User: Which surface of SecB, the preprotein translocase subunit from Acinetobacter, does this 71-residue minibinder cover?

Target: MSVKLLDHKVMRSLVIFNSDLMDFFSKVKTVEDLPLNHEIIQPTDSVDGIYFVHYQFKHEPKLLEDNDEVKELAVIDMFFRFEVIDEEEVEQKLNNCIPSICYPYMRSFLNTLFANSGVEPVYLPLWFYKDS

Starting binder: MSDEEQVKLVKKVMKYAKKKNGKKPTYVFSYNDKYGRIYLRYKLGYTVIMLHGYISKELAEELEKFLKELQ

The predicted pose of the binder on its target:
Amino acid sequence: MSVKLLDHKVMRSLVIFNSDLMDFFSKVKTVEDLPLNHEIIQPTDSVDGIYFVHYQFKHEPKLLEDNDEVKELAVIDMFFRFEVIDEEEVEQKLNNCIPSICYPYMRSFLNTLFANSGVEPVYLPLWFYKDS
Amino acid sequence: MSDEEQVKLVKKVMKYAKKKNGKKPTYVFSYNDKYGRIYLRYKLGYTVIMLHGYISKELAEELEKFLKELQ
């Protein structure tokens, strides 16, 4: 295996619920409908083959500034530490593993967070890499 | 978003919810000094705020003071 997950952690979660956030989730059908972003971070030391992925779920409406009303917000930041074997095409290797490795952790966290919130539970889609 | 911006946003949402409802909120607030982690669950009307994560002690104390004063 050319990429190995070493560990991960949730650095931050801030979620503000109201009716619009649940409406957003009711429309989600596939992983691609989710506001997920990532950034590959080069190590700050000289440890070869170690890379970080900052994986973020970020749902922010524009309405905050216009009327002091916050309709909904969900921002979750996760950091994943990877070992990349044979440091050729590091970005491609990590990008190929984002949906198969990072997303399951984010999905599990979000499902648990919503289940514990006292708001309706949300069940996010599974992701499968294509092998048909 | 920086920790300072995050606290500012949470304060803004609390002020808005209080203005709209006029009722007393329910909340749970804790800060673990050893690990530098905050836990906040705040509810007023249909507004629920959940904040978890790493934050400085100074910002956590600022937020706790604000919660108590907003009552």
């Amino acid at each position: 295996m050319s990429v190995k997950l070493l560990d991960h952690k949730v650095m931050r979660s801030l979620v503000i619920f109201n009716s619009d956030l649940m409406d957003f989730f009711s429309k989600v059908k596939t992983v691609e409908d989710l506001p997920l972003n990532h950034e590959i971070i080069q190590p700050t030391d000289s440890v070869d083959g170690i890379y970080f992925v900052h994986y973020q779920f970020k749902h922010e409406p524009k309405l905050l500034e216009d009327n002091d009303e916050v309709k909904e917000l969900a921002v979750i930041d996760m950091f994943f530490r990877f070992e990349v074997i044979d440091e050729e095409e590091v970005e491609q290797k990590l990008n190929n593993c984002i949906p198969s490795i990072c997303y399951p952790y984010m999905r599990s966290f979000l499902n648990t967070l919503f289940a514990n919130s006292g708001v309706e539970p949300v069940y996010l889609p599974l992701w499968f890499y294509k092998d048909s | 978003m920086s920790d300072e911006e995050q606290v500012k946003l949470v304060k803004k949402v609390m002020k808005y919810a209080k203005k709209k409802n006029g009722k007393k909120p329910t909340y749970v607030f804790s800060y673990n000094d050893k690990y530098g982690r905050i836990y906040l669950r705040y509810k007023l009307g249909y507004t629920v705020i959940m904040l978890h994560g790493y934050i400085s002690k100074e910002l956590a104390e600022e937020l706790e003071k604000f919660l108590k004063e907003l009552q």

Expert: It covers an exposed target strand, roughly Met11 to Phe17, plus a neighbouring helix and loop. The binder's third strand pairs with that strand through backbone hydrogen bonds, while its first helix lies over the side chains. All structures and outcomes here are computed predictions, unconfirmed by experiment.

User: Binder Leu51, in the third strand, rests against target Leu14. Can you tell me whether asparagine in place of Leu51 improves or worsens binding?

Expert: It greatly worsens predicted binding. No reliable bound arrangement emerges, probably because a polar amide is a poor partner for a leucine.

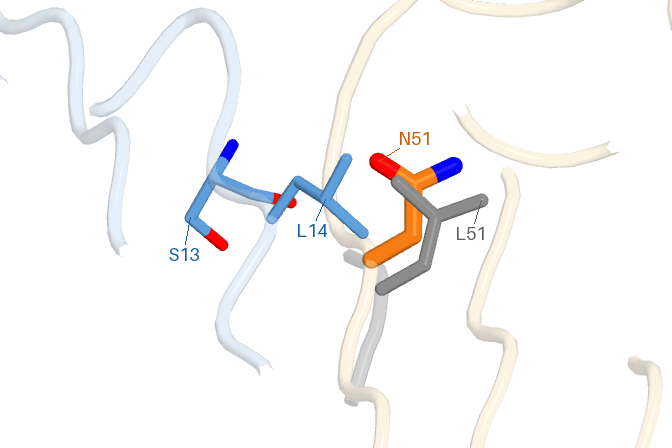
Asparagine in place of binder Leu51 near target Ser13 and Leu14, with the old side chain gray, the new one orange and target residues blue. These views use one predicted model apiece and draw its polar contacts as dashes; the description keeps to bonds found in a majority of the models.

User: Might glutamate in place of Leu51, facing that same leucine, make this a weaker binder?

Expert: Yes, a far weaker one in the prediction, again without a dependable pose. Burying a charge against target Leu14 is likely to be costly.

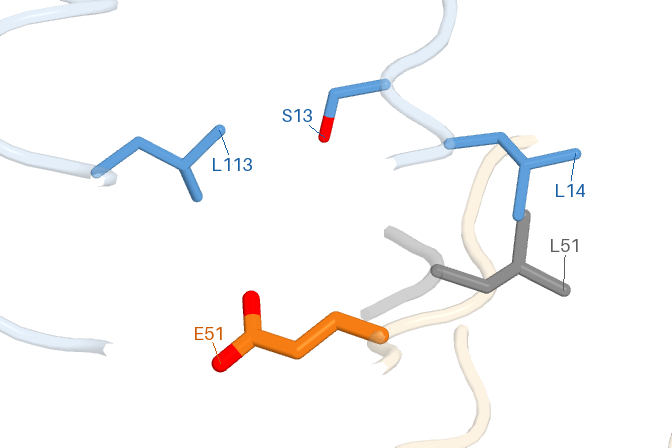
Glutamate in place of binder Leu51, overlaid on the earlier pose, with target Ser13, Leu14 and Leu113.

User: Binder Gln6 touches and hydrogen-bonds to target Arg12, and binder His52 pairs with the backbone of target Ser13. Does glutamate in place of Gln6, with asparagine in place of His52, undermine what the starting design does well?

Expert: No, it is predicted to build on it, and this variant becomes the running best. Binder Glu6 and Asp3 both form salt bridges with target Arg12, and Glu6 touches target Leu14. Binder Asn52 keeps the backbone pairing, while Tyr16 loses its hydrogen bond to target Glu69. Charge pairing plausibly helps, but neither mutation can be credited alone.

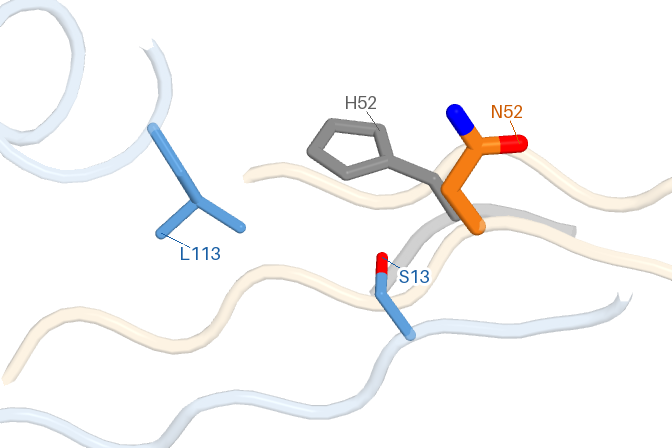
Asparagine in place of binder His52, with target Ser13 and Leu113.

User: Does glutamate in place of Asp3, which now bridges to target Arg12, improve or worsen binding?

Expert: It worsens computed binding. The salt bridge survives, and binder Glu6 and Leu9 gain contacts with target Arg12 and Leu73 respectively, so the contacts do not explain the decline.

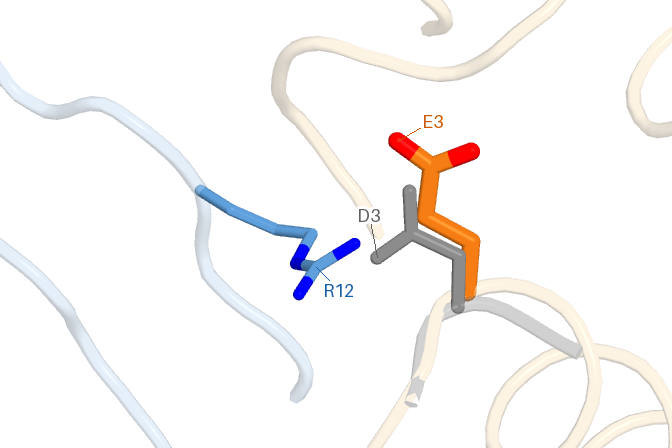
Glutamate in place of binder Asp3, with target Arg12.

User: Binder Glu4 has no lasting contact with the target. I wonder whether lysine in place of Glu4 makes a weaker binder.

Expert: Not weaker, just about equivalent in the prediction. Lysine also finds no steady partner, which probably explains why reversing the charge matters little. The running best keeps Glu4.

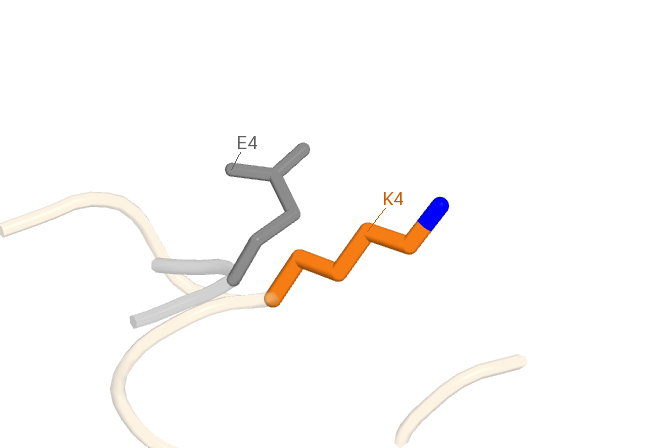
Lysine in place of binder Glu4, with no target residue near enough to draw.

User: Binder Ile49 sits on the pairing strand against target Ile16. Does lysine in place of Ile49 undermine the running best?

Expert: Yes, it severely undermines modelled binding, leaving the binder's placement uncertain. A charged side chain probably disrupts the hydrophobic contact between the paired strands.

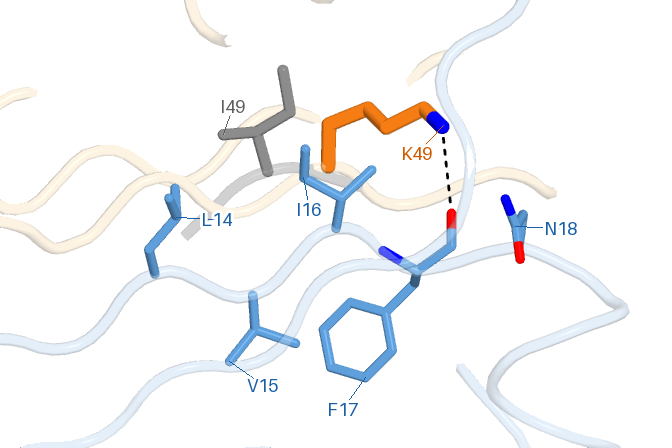
Lysine in place of binder Ile49, with target Leu14 through Asn18.

User: In the running best, binder Leu51 touches target Arg12 and Leu14. Does valine in place of Leu51 improve or worsen binding?

Expert: It sharply worsens predicted binding, with no trustworthy complex. Valine is hydrophobic but shorter, and it branches nearer the backbone. Together with asparagine and glutamate, it suggests that this site needs both leucine's nonpolar character and its shape.

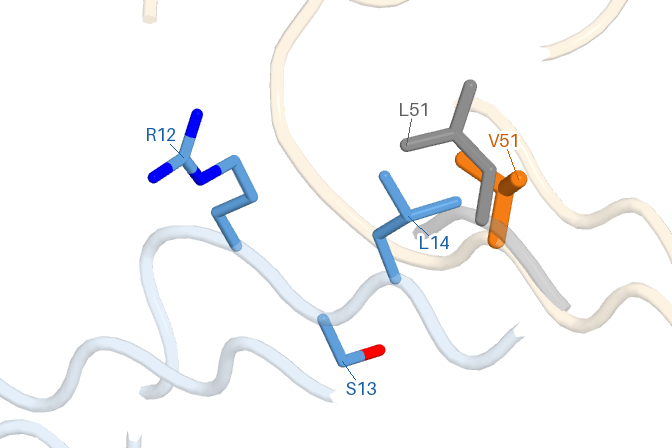
Valine in place of binder Leu51, with target Arg12, Ser13 and Leu14.

User: Binder Val13, in the first helix, nestles against target Ile16 and Val70. Would leucine in place of Val13 make a weaker binder?

Expert: Yes, it is expected to be weaker. Leucine keeps both partners, but the binder loses contacts from Leu9 to target Ile16 and from Met50 to target Ser117, along with Tyr54's backbone pairing to target Met11. The extra bulk may nudge the binder out of position.

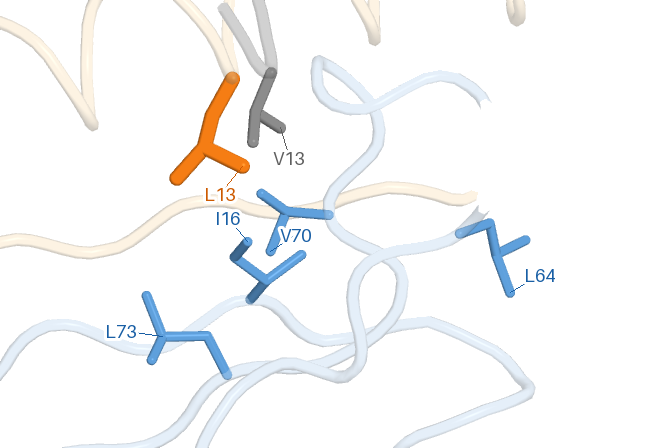
Leucine in place of binder Val13, with target Ile16, Leu64, Val70 and Leu73.

User: Binder Arg37 reaches from the second strand to hydrogen-bond with the backbone of target Val10. Does isoleucine in place of Arg37 undermine the running best?

Expert: Yes, it badly undermines predicted binding, and no convincing pose remains. Isoleucine's side chain cannot donate that hydrogen bond, which may secure this end of the interface.

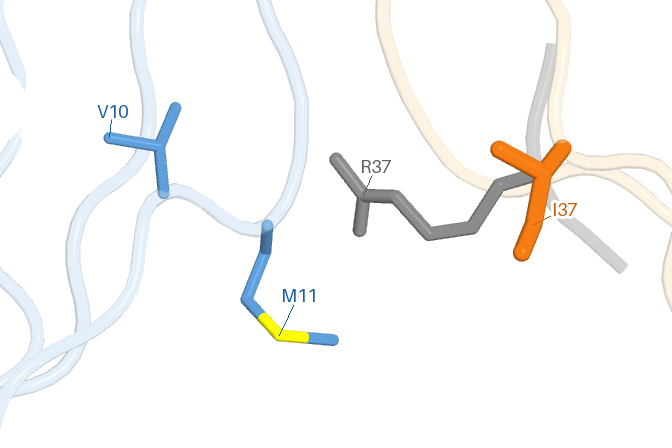
Isoleucine in place of binder Arg37, with target Val10 and Met11.

User: Binder Met50 pairs with the backbone of target Val15 and contacts target Phe17, Leu113 and Ser117. Can you tell me whether isoleucine in place of Met50 improves or worsens binding?

Expert: It worsens modelled binding. The backbone pairing stays, but those side-chain contacts vanish. Methionine's long, flexible chain seems to reach toward the target helix in a way isoleucine cannot.

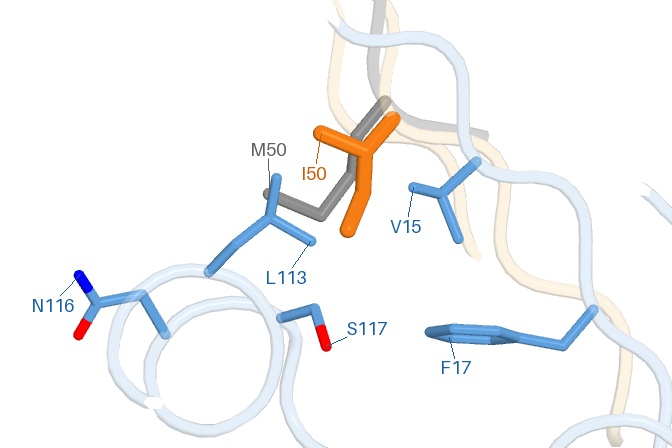
Isoleucine in place of binder Met50, with target Val15, Phe17, Leu113 and Ser117.

User: Binder Leu9, in the first helix, leans on target Ile16. Does isoleucine in place of Leu9 weaken binding?

Expert: No, predicted binding is much the same. Isoleucine touches target Val70 and Leu73 instead, apparently an even exchange of hydrophobic contacts. The running best retains Leu9.

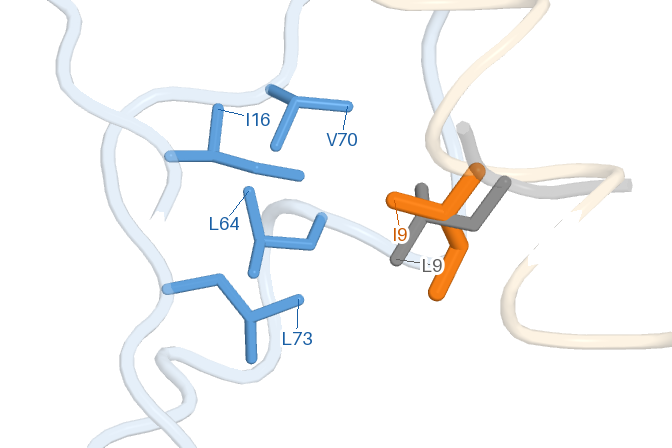
Isoleucine in place of binder Leu9, with target Ile16, Leu64, Val70 and Leu73.

User: Binder Val13 meets target Ile16 and Val70, while binder Met50 spans the target's strand and helix. Does leucine in place of Val13, with glycine in place of Met50, undermine the running best?

Expert: Yes, computed binding falls steeply, and the binder cannot be placed reliably. The leucine mutation alone costs less, so removing the methionine side chain probably adds to the damage. Glycine may also loosen the strand.

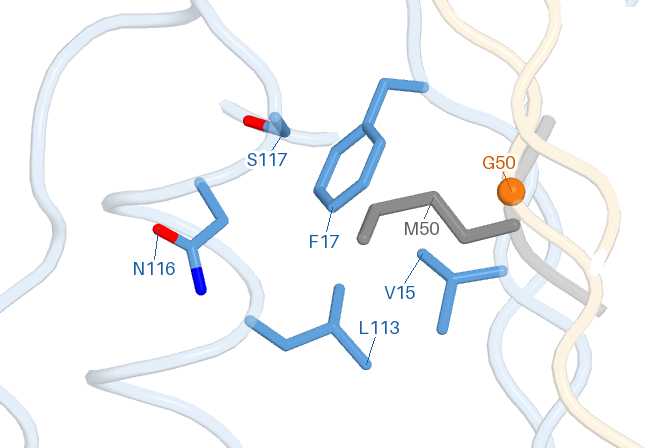
Glycine in place of binder Met50, overlaid on the earlier pose, with target Val15, Phe17, Leu113 and Ser117.

User: Does valine in place of Met50, at that same junction of strand and helix, improve or worsen binding?

Expert: It worsens predicted binding. Like isoleucine, valine keeps the backbone pairing with target Val15 but loses target Phe17, Leu113 and Ser117. Suiting a strand is apparently not enough without reach.

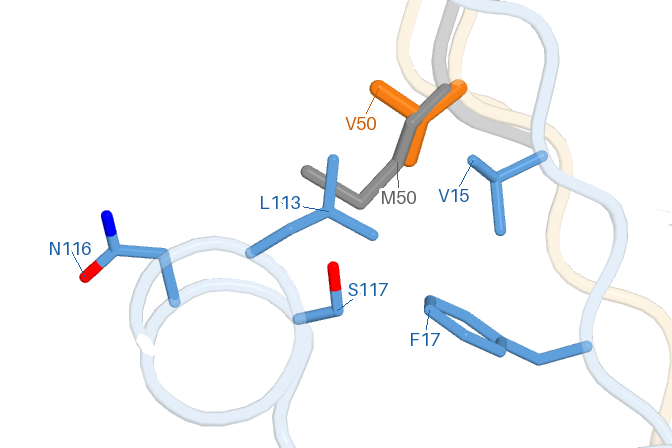
Valine in place of binder Met50, with target Val15, Phe17, Leu113 and Ser117.

User: Binder Tyr16, in the first helix, lies against Asp68 in the target's loop. I wonder whether lysine in place of Tyr16 makes a weaker binder.

Expert: Not weaker; it is predicted to be far stronger, in fact, and becomes the running best. Lys16 hydrogen-bonds to the backbone of target Asn67. Binder Lys20 gains a salt bridge with target Glu69, and binder Tyr46 settles against target Ser19 and Asp20. A flexible, positive side chain probably suits the acidic loop better than an aromatic ring does.

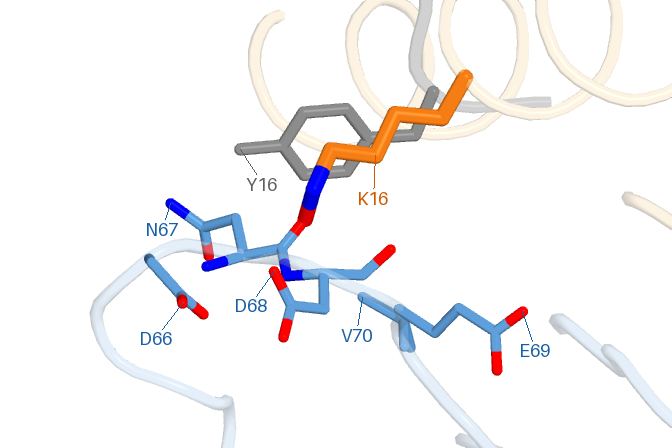
Lysine in place of binder Tyr16, with target Asp66 through Val70.

User: Binder Asn52 engages only the backbone of target Ser13. Does glutamate in place of Asn52 undermine what the running best does well?

Expert: No, it builds on it in the prediction and is carried forward. Glu52 keeps the pairing and also packs against target Ser13 and Phe109, perhaps thanks to its greater length. Binder Tyr46 gains backbone pairing with target Ser19 and binder Met50 reaches target Phe114, although binder Arg41 loses a hydrogen bond to the backbone of target Asn116.

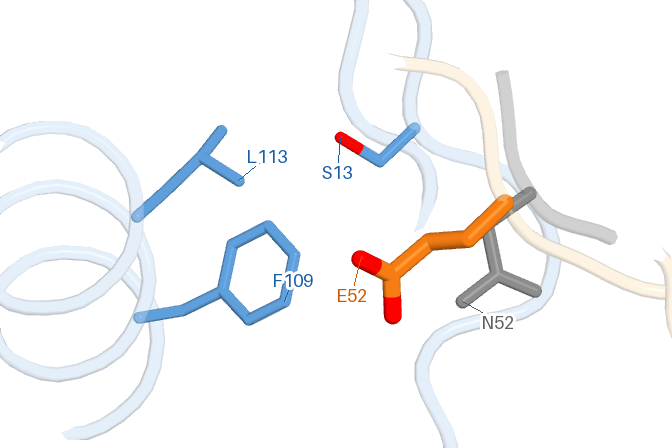
Glutamate in place of binder Asn52, with target Ser13, Phe109 and Leu113.

User: Binder Lys12 forms a salt bridge with target Asp68, and binder Tyr46, in a loop, meets target Ser19 and Asp20. Does histidine in place of Lys12, with phenylalanine in place of Tyr46, improve or worsen binding?

Expert: Neither; the prediction looks neutral, and the running best stays. His12 has no persistent contact, while Phe46 keeps tyrosine's partners and adds target Asn18. Either both mutations matter little or their effects offset each other.

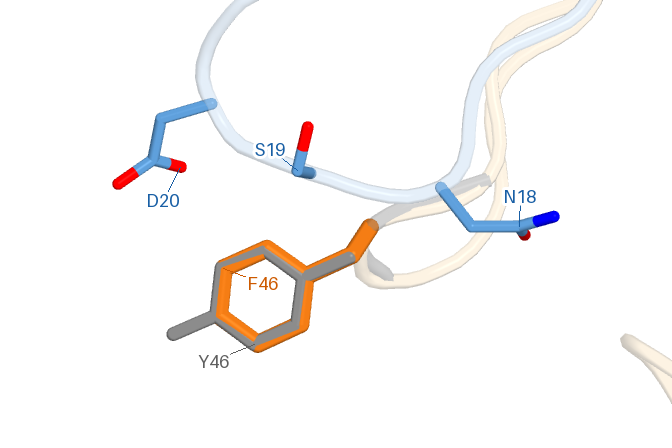
Phenylalanine in place of binder Tyr46, with target Asn18, Ser19 and Asp20.

User: Binder Met1 now has no stable partner, and binder Gly53 only grazes target Met11 and Arg12. Might arginine in place of Met1, with leucine in place of Gly53, make a weaker binder?

Expert: Yes, a weaker one as modelled. Arg1 forms a salt bridge with target Glu60 but brings positive charge near target Arg12, which Leu53 now touches. Binder Lys12 lets go of target Asp68, and binder Arg37 loses its bond to target Val10. Repulsion or crowding could be responsible, but the mutations' effects cannot be separated.

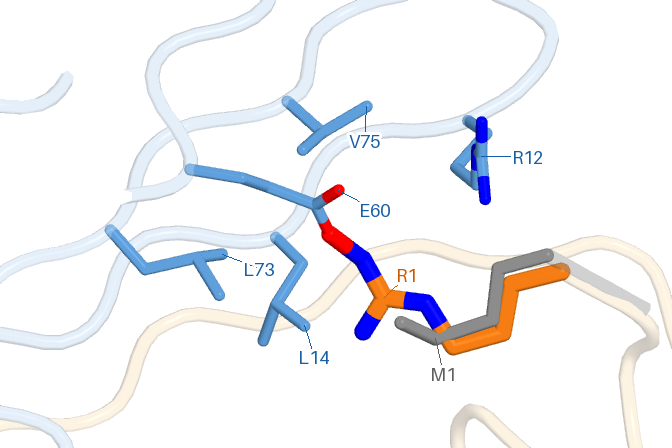
Arginine in place of binder Met1, with target Arg12, Leu14, Glu60, Leu73 and Val75.

User: Binder Glu52 contacts target Ser13 and Phe109. Does methionine in place of Glu52 undermine the running best?

Expert: Yes, it undermines predicted binding. Met52 keeps the backbone pairing and touches target Phe109 and Leu113, but binder Tyr46 loses its pairing with target Ser19, and binder Met50 loses target Phe114. Since glutamate outdoes both asparagine and methionine, its combination of length and charge may matter.

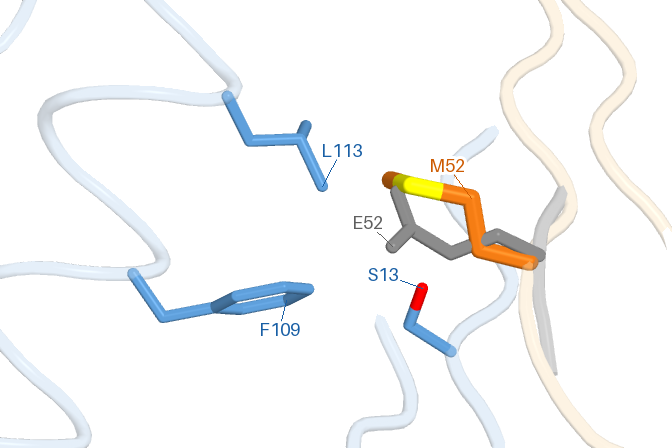
Methionine in place of binder Glu52, with target Ser13, Phe109 and Leu113.

User: Which design is best overall?

Expert: The variant with glutamate in place of Gln6, lysine in place of Tyr16 and glutamate in place of His52. It is predicted to bind far better than the start, with a confidently modelled interface.

Final binder: MSDEEEVKLVKKVMKKAKKKNGKKPTYVFSYNDKYGRIYLRYKLGYTVIMLEGYISKELAEELEKFLKELQ

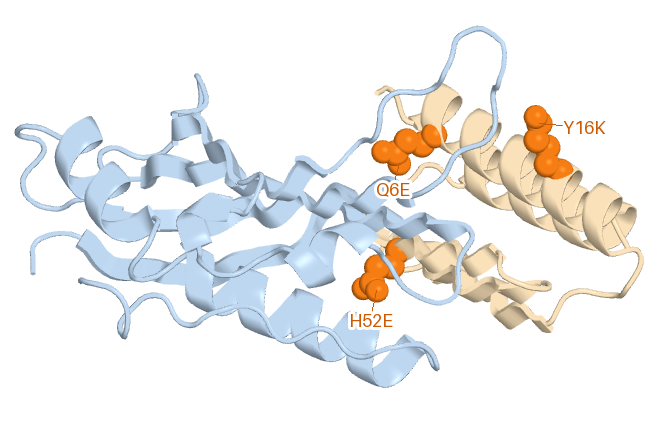
The whole final complex, with the target pale blue, the binder pale orange and side chains that differ from the start as orange spheres.

User: What does this target want from a binder?

Expert: The predictions favor a strand that pairs along target Met11 to Ser19 and carries well-fitted hydrophobic side chains. Binder Ile49 covers target Ile16, binder Leu51 covers target Leu14, and the long binder Met50 reaches Leu113, Phe114 and Ser117 on the target helix. In the binder's helix, a compact Val13 suits target Ile16 and Val70.

Around that core, they favor binder Asp3 and Glu6 beside target Arg12, lysines at binder positions 16 and 20 toward the acidic loop, binder Glu52 by target Ser13 and Phe109, and binder Arg37 bonding to the target backbone. Binder positions 4 and 9 tolerate the mutations tried, as do 12 and 46 when changed together.

They disfavor lysine at binder position 49, polar or shorter residues at 51, shorter ones at 50, extra length at 3 or 13, methionine at 52 and isoleucine at 37. More tentatively, they argue against adding positive charge or bulk beside target Arg12.